# Nanobody design against the OriC-binding nucleoid-associated protein of Enterobacteriaceae

Target sequence: MTAQEYLLKFRKINSLESLEKLYDHLNYTLTDDQDIINMYRAADHRRAELVSGGRLFDLGQVPKSVWHYVQ

Starting nanobody, numbered sequentially along the chain: QVQLVESGGGLVQTGDSLRLSCAASGRTISGYTMGWFRQAPGKERELVAAIFAIRDITYYADFAKGRFTISRDNAKNMLYLRMSSLKPEDTAVYYCAASRLGASMLDPDQVAYWGQGTQVTVSS

The two are predicted to dock like this:
Amino acid sequence: MTAQEYLLKFRKINSLESLEKLYDHLNYTLTDDQDIINMYRAADHRRAELVSGGRLFDLGQVPKSVWHYVQ
Amino acid sequence: QVQLVESGGGLVQTGDSLRLSCAASGRTISGYTMGWFRQAPGKERELVAAIFAIRDITYYADFAKGRFTISRDNAKNMLYLRMSSLKPEDTAVYYCAASRLGASMLDPDQVAYWGQGTQVTVSS
């Protein structure tokens, strides 16, 4: 599954609490390394969107300043 | 705060091997995604290799596959890059990088901490 496909799944979630629950589940259940990396990329991206008040960004378009909030 | 200090660079000949080390201090790196980047003169900084937290998945740029090995020693708080079959094209400053973000090494803007770099020069 691609990072874009994971992002579309994560965009059904509108709270950080619910996102982290799904992330933890996927982190335990996924077995393919590339699939896990794609999921991590999408999860980081969705965290950035949620801390930006739910503002949507295309993959690769999150401003650098937003990444400082996602620690 | 995490501080990163690279070492092990130098002048070597084509075909040589070299091990780079990155000493981390301030916090343990066990929960961090870690990586090596390089920057040649006039070029942008590019990812060489990464270890993605939490699953410690290793990733290599195409030019590094089969020649370079990333590893870490959490007990010593060290990250390593073993480089073999070195080529003049590998000449660059090599930087250690760290972030809590799971896929952070795929985008340099997501890197939280950078080292100062260590020069690797490969002569023909």

All structures and changes in binding were computed predictions, not measurements.

## Trial 1

With alanine in place of Arg55 and proline in place of Asp107, the nanobody was predicted to bind far more weakly. Arg55, in CDR2, had hydrogen-bonded to the target's backbone at Asn27 and Leu30 and rested against Ile36, while Asp107 only grazed target Trp67. The variant could not be placed reliably, perhaps because alanine lacks arginine's reach or proline distorted CDR3.

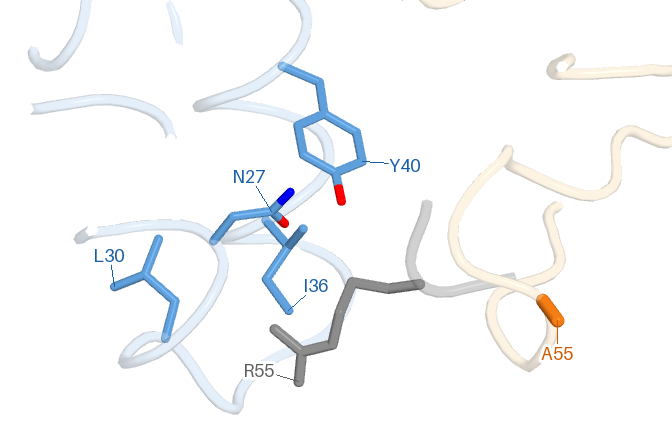
Alanine (new, orange) in place of Arg55 (old, gray), overlaid on the earlier pose near target Asn27, Leu30 and Ile36 (blue). Throughout, dashed lines are the polar contacts of just the one model drawn; some don't hold up in repeat predictions, and the text doesn't count them.

## Trial 2

Leucine in place of Ala53, phenylalanine in place of Arg55 and valine in place of Ala103 sharply lowered predicted affinity. Again no dependable pose emerged. Phenylalanine cannot reproduce arginine's hydrogen bonds, and the larger residues at 53 and 103 may have crowded target Tyr40.

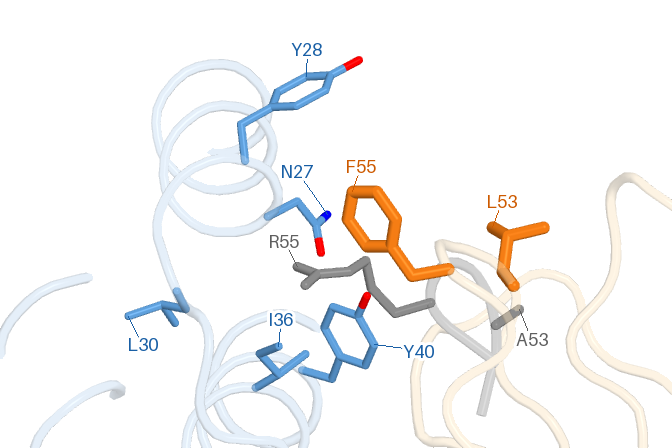
Phe55 and Leu53 near target Asn27, Leu30, Ile36 and Tyr40.

## Trial 3

Predicted affinity rose with arginine in place of Gly102 and leucine in place of Ala103, and both were kept. Arg102 formed a salt bridge with target Glu20. Ala103 had lain against target Tyr40 and Arg41, whereas Leu103 met Asp44, Trp67 and Val70, a partly hydrophobic patch suited to leucine. Both positions lost their backbone hydrogen bonds to target Asp44, but the nanobody's Ser104 supplied one, and its Arg100 bonded to the backbone of target Trp67.

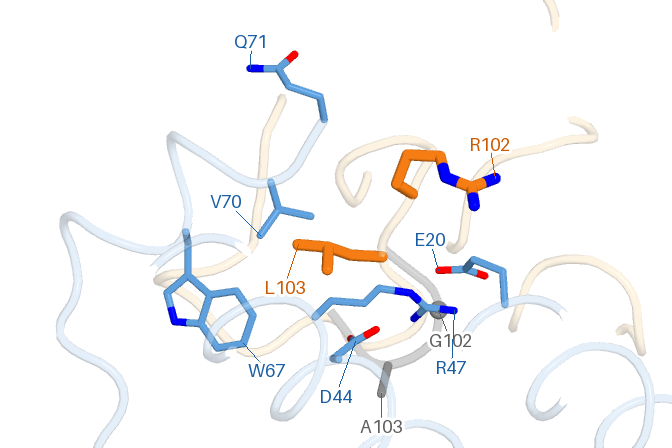
Leu103 and Arg102 near target Glu20, Asp44, Trp67 and Val70, with the old binder overlaid on the new pose.

## Trial 4

Proline in place of Ile54, phenylalanine in place of Ile57 and proline in place of Leu101 gave tighter predicted binding and were carried forward. Ile57 had touched target Asp33 and Ile36, and the broader ring also covered Ile37 and Tyr40. The nanobody's Leu106 reached target Ile37 too, although Arg55 and Arg100 lost their bonds to target Leu30 and Trp67, respectively. The prolines made little or no contact but may have stiffened their loops.

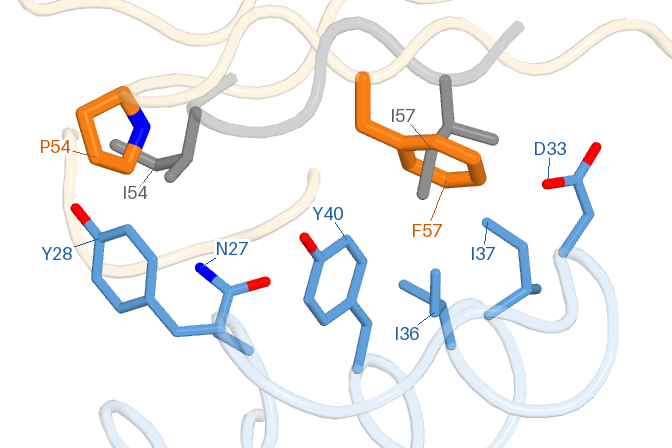
Phe57 and Pro54 beside target Asn27, Tyr28, Ile36, Ile37 and Tyr40.

## Trial 5

Arginine in place of Phe52 and tryptophan in place of Phe57 left predicted affinity about the same and were not kept. Arg52 stayed against target Tyr40 and hydrogen-bonded to Tyr23, while Trp57 retained only target Ile36. Positions 52, 57 and 106 all lost contact with target Ile37, a loss the new bond may have offset.

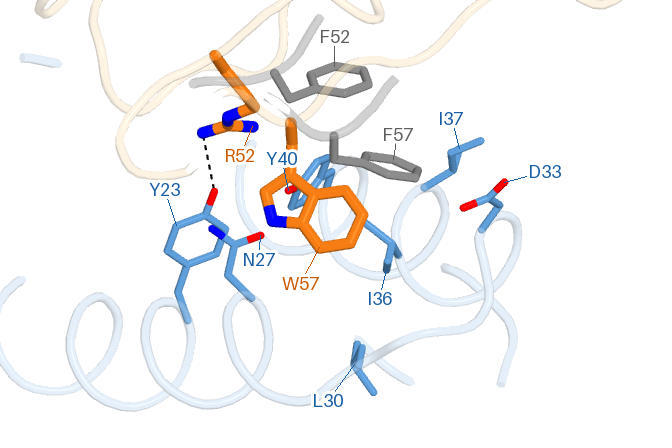
Trp57 and Arg52 near target Tyr23, Ile36, Ile37 and Tyr40.

## Trial 6

Lysine in place of Arg102, tyrosine in place of Leu106 and serine in place of Asp109 were expected to hurt greatly. Lys102 preserved the salt bridge to target Glu20 but lost contact with Gln71, and Ser109 still met target Lys64. Tyr106 and Phe52 lost target Ile37, and Phe57 lost target Tyr40, so poorer hydrophobic packing is a plausible cause.

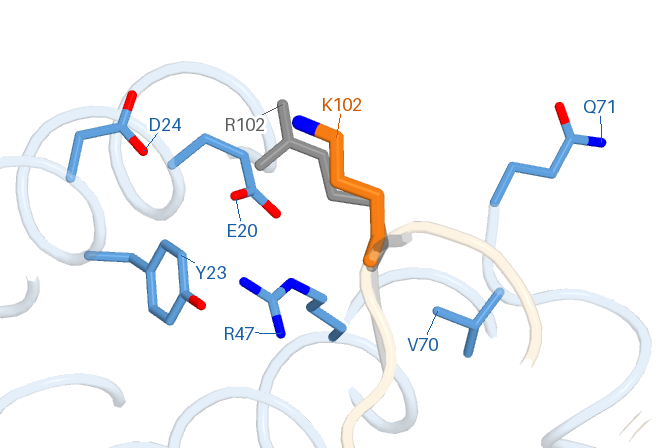
Lysine in place of Arg102, near target Glu20, Arg47 and Gln71.

## Trial 7

A variant with histidine in place of Arg55, isoleucine in place of Leu103 and serine in place of Asp109 was predicted to bind much more weakly. His55 touched target Asn27 without bonding to its backbone. Ile103, branched closer to the main chain than leucine, kept target Val70 but lost Asp44 and Trp67. Ser109 stayed by target Lys64, without a charge to complement it.

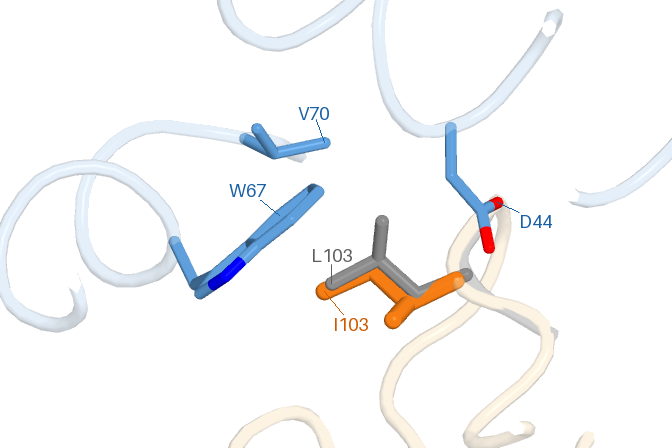
Isoleucine in place of Leu103, near target Asp44, Trp67 and Val70.

## Trial 8

Predicted affinity fell with lysine in place of Phe57 and lysine in place of Ser104. Lys57 gained a salt bridge to target Asp33 but gave up Ile37 and Tyr40. Lys104 reached target Tyr23, yet lost serine's side-chain hydrogen bond to Asp44. The new polar contacts apparently did not repay these losses.

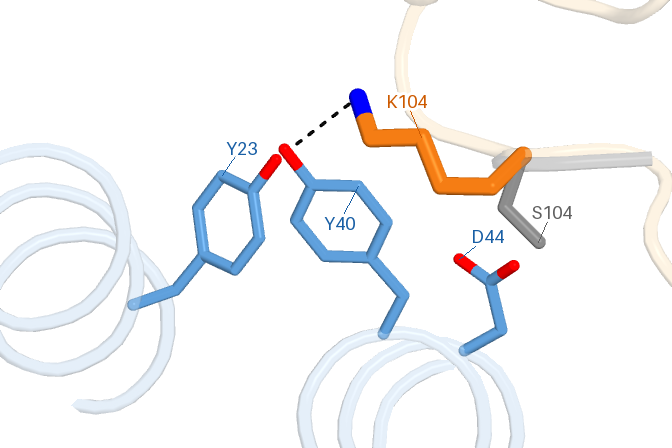
Lysine in place of Ser104, beside target Tyr23, Tyr40 and Asp44.

## Trial 9

Isoleucine in place of Phe57 and alanine in place of Leu103, both starting residues, were far inferior by the computed score. Ile57 fell short of target Ile37 and Tyr40, and Ala103 merely brushed target Asp44, leaving Trp67 and Val70. Hydrophobic bulk seemed to matter at one or both positions.

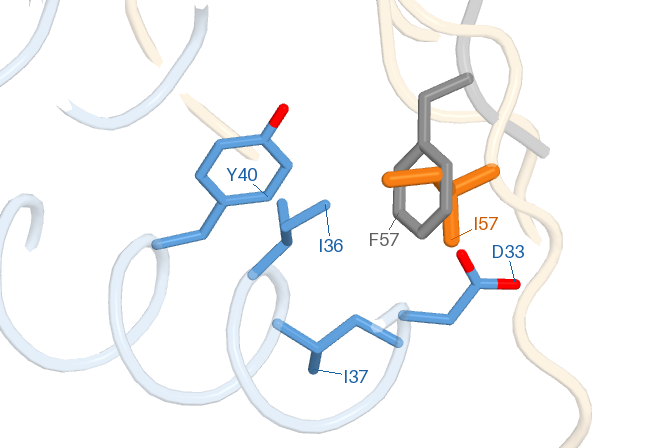
Isoleucine in place of Phe57, near target Asp33, Ile36, Ile37 and Tyr40.

## Trial 10

With glycine in place of Met105 and leucine in place of Ala112, the nanobody was predicted to bind more tightly and became the best design so far. Met105 had only skimmed target Asp44, neither new residue made a lasting contact, and Gln110 lost its packing against that aspartate. The contacts do not explain the gain. In this design, Arg102 hydrogen-bonded to target Arg47 and Gln71 and no longer paired with Glu20.

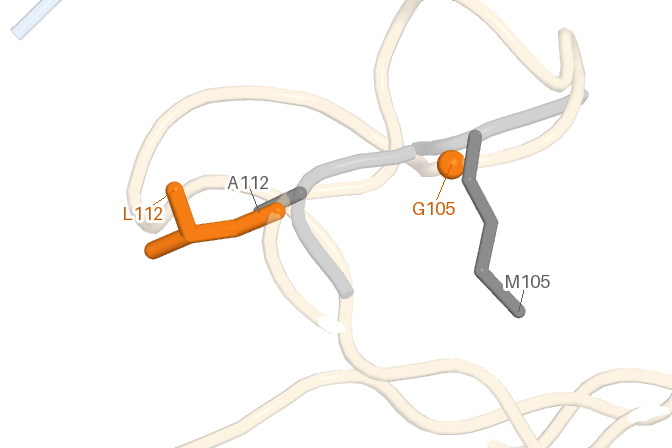
Gly105 and Leu112, with no target residue close enough to draw.

## Trial 11

Tyrosine in place of Arg102 and aspartate in place of Leu106 caused a large fall in predicted affinity. Tyr102 lost the bonds to target Arg47 and Gln71, and Asp106 abandoned target Ile37 and Arg41. The nanobody shifted, drawing its Phe52 and Tyr59 off target Ile37. A short, charged side chain probably suited that nonpolar surface poorly.

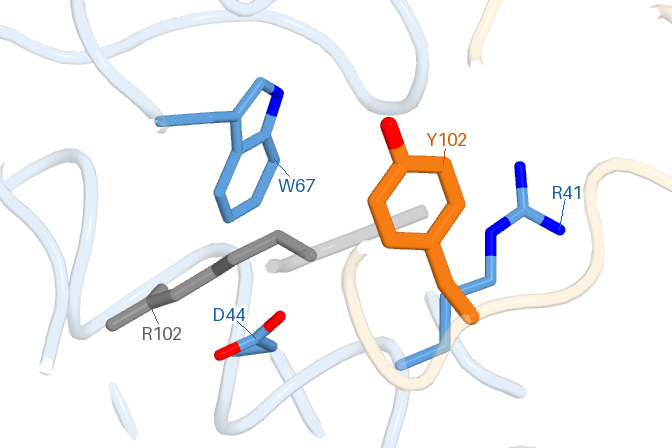
Tyrosine in place of Arg102 near target Arg41, Asp44 and Trp67, with the old binder overlaid on the new pose.

## Trial 12

Lysine in place of Ser104 and glutamate in place of Leu106 were also expected to hurt badly. The pose moved, Lys104 lost target Tyr40 and Asp44, and Glu106 found no stable partner, even in target Arg41. Lys104 had stayed against those residues in trial 8, which points to the acid at 106 as the likelier cause of the shift.

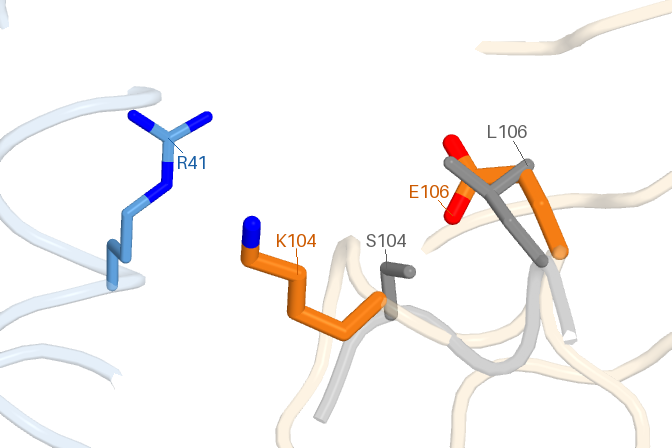
Lys104 and Glu106 near target Arg41, with the old binder overlaid on the new pose.

## Trial 13

Predicted binding was much weaker with threonine in place of Ser104, alanine in place of Pro108 and phenylalanine in place of Gln110. Thr104 bonded to target Tyr23 and Arg47, but the side-chain hydrogen bonds from 104 and 110 to target Asp44 disappeared. Leu106 also came off target Ile37 and Arg41. Position 108 made no lasting contact either way, though losing proline may have loosened the loop.

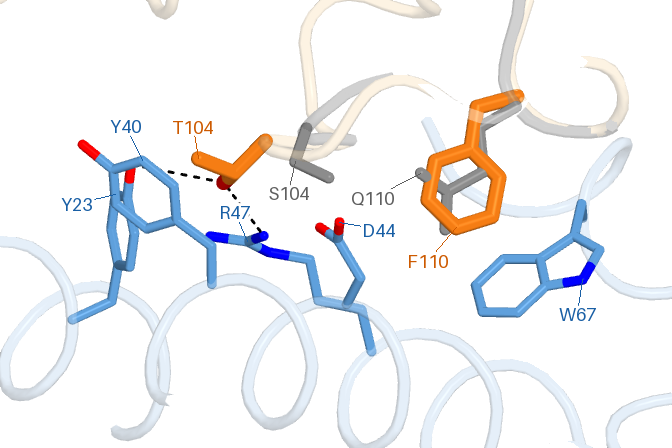
Thr104 and Phe110 near target Tyr23, Asp44, Arg47 and Trp67.

## Trial 14

Tyrosine in place of Phe52, isoleucine in place of Leu103 and tyrosine in place of Leu106 lowered predicted affinity steeply. Neither tyrosine kept contact with target Ile37, and Ile103 again missed target Trp67. Similar side chains evidently need not fit the same hydrophobic surface.

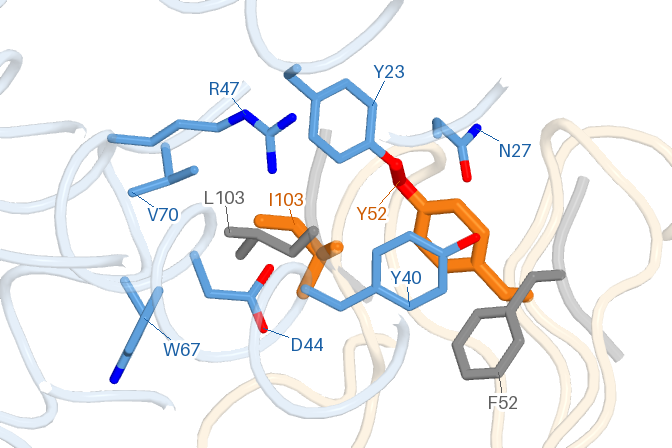
Ile103 and Tyr52 near target Tyr40, Asp44, Trp67 and Val70.

## Trial 15

The nanobody was predicted to bind more weakly with tyrosine in place of Leu103 and methionine in place of Asp109. Tyr103 kept leucine's partners and added target Arg47, while Met109 added target Trp67. However, Arg100 left target His68 and Arg102 stopped resting against target Gln71. Those changes, or the lost negative charge beside target Lys64, may have outweighed the wider contact.

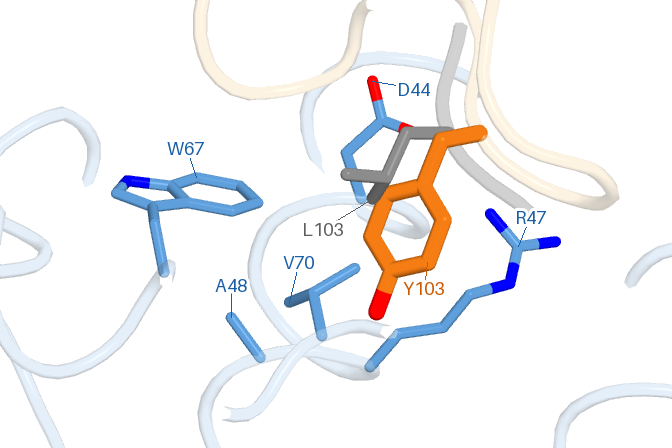
Tyrosine in place of Leu103, among target Asp44, Arg47, Trp67 and Val70.

## Trial 16

Methionine in place of Phe57, leucine in place of Arg100 and lysine in place of Asp109 were inferior by the computed score. Met57 held target Ile36 and Tyr40 but lost Asp33 and Ile37. Leu100 kept target His68 and added Trp67, while Lys109 put a positive charge beside target Lys64, which was probably unfavorable.

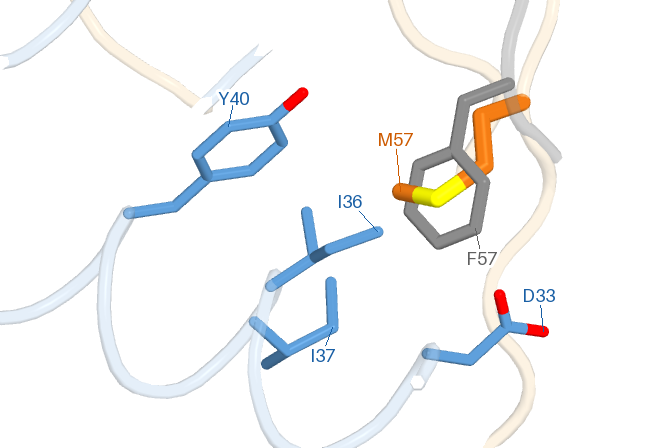
Methionine in place of Phe57, near target Asp33, Ile36, Ile37 and Tyr40.

## Trial 17

Valine in place of Phe52 and leucine in place of Tyr59 sharply reduced predicted affinity. Both rings had lain against target Ile37, and Phe52 against Tyr40 as well. No trustworthy pose was found, suggesting that the smaller side chains could not cover this patch.

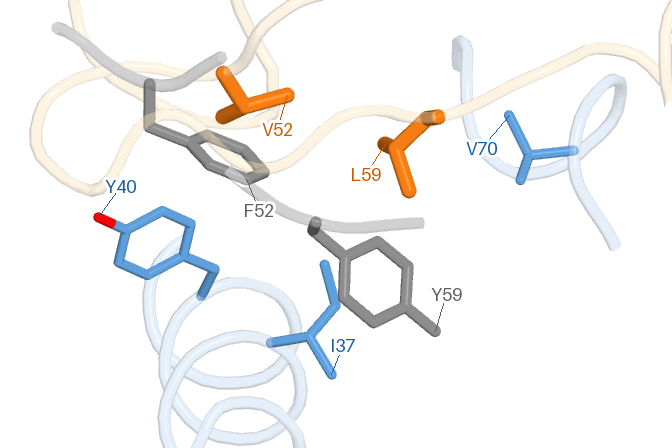
Val52 and Leu59 near target Ile37 and Tyr40.

## Trial 18

With tyrosine in place of Arg102 and histidine in place of Gln110, predicted affinity fell. Tyr102 kept the backbone bond to target Arg47 but lost arginine's bond to the Gln71 backbone. His110 touched target Asp44 and Trp67 without hydrogen-bonding. The pose held, further implicating Asp106 in the shift of trial 11.

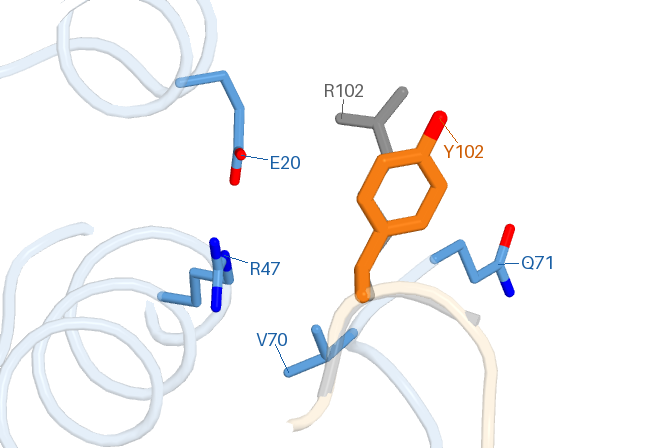
Tyrosine in place of Arg102, near target Glu20, Arg47 and Gln71.

## What the predictions favor

The best design overall came from trial 10 and was predicted to bind far more tightly than the start, with a confidently modelled interface. It carried Pro54, Phe57, Pro101, Arg102, Leu103, Gly105 and Leu112.

Final sequence: QVQLVESGGGLVQTGDSLRLSCAASGRTISGYTMGWFRQAPGKERELVAAIFAPRDFTYYADFAKGRFTISRDNAKNMLYLRMSSLKPEDTAVYYCAASRPRLSGLDPDQVLYWGQGTQVTVSS

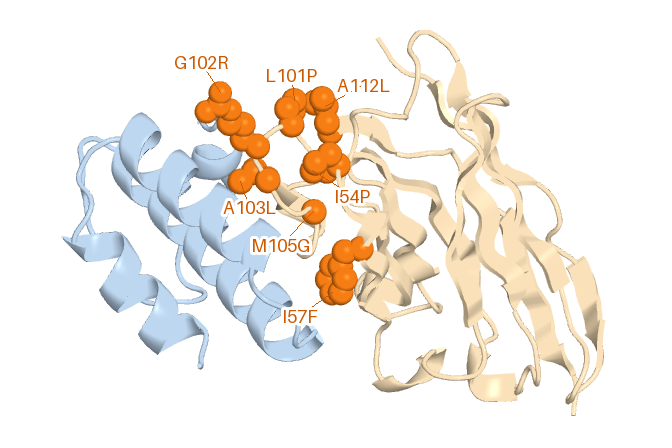
The final complex, with the target pale blue, the nanobody pale orange and the substituted side chains as orange spheres.

Because substitutions were tested in groups, individual preferences remain inferences. The predictions favored hydrophobic cover over target Ile36, Ile37 and Tyr40, shared among the nanobody's Phe52, Phe57, Tyr59 and Leu106, and leucine at 103 against target Trp67 and Val70.

Around this packing, they favored serine at 104 and glutamine at 110 to hydrogen-bond with target Asp44, arginines at 55 and 102 to reach the target backbone at Asn27 and Gln71, and aspartate at 109 beside target Lys64.

They disfavored acids or tyrosine at 106, alanine or isoleucine at 103, and giving up aromatic rings at 57 or at 52 and 59 together. New polar contacts did not improve predicted binding when they came with lost packing against target Ile37.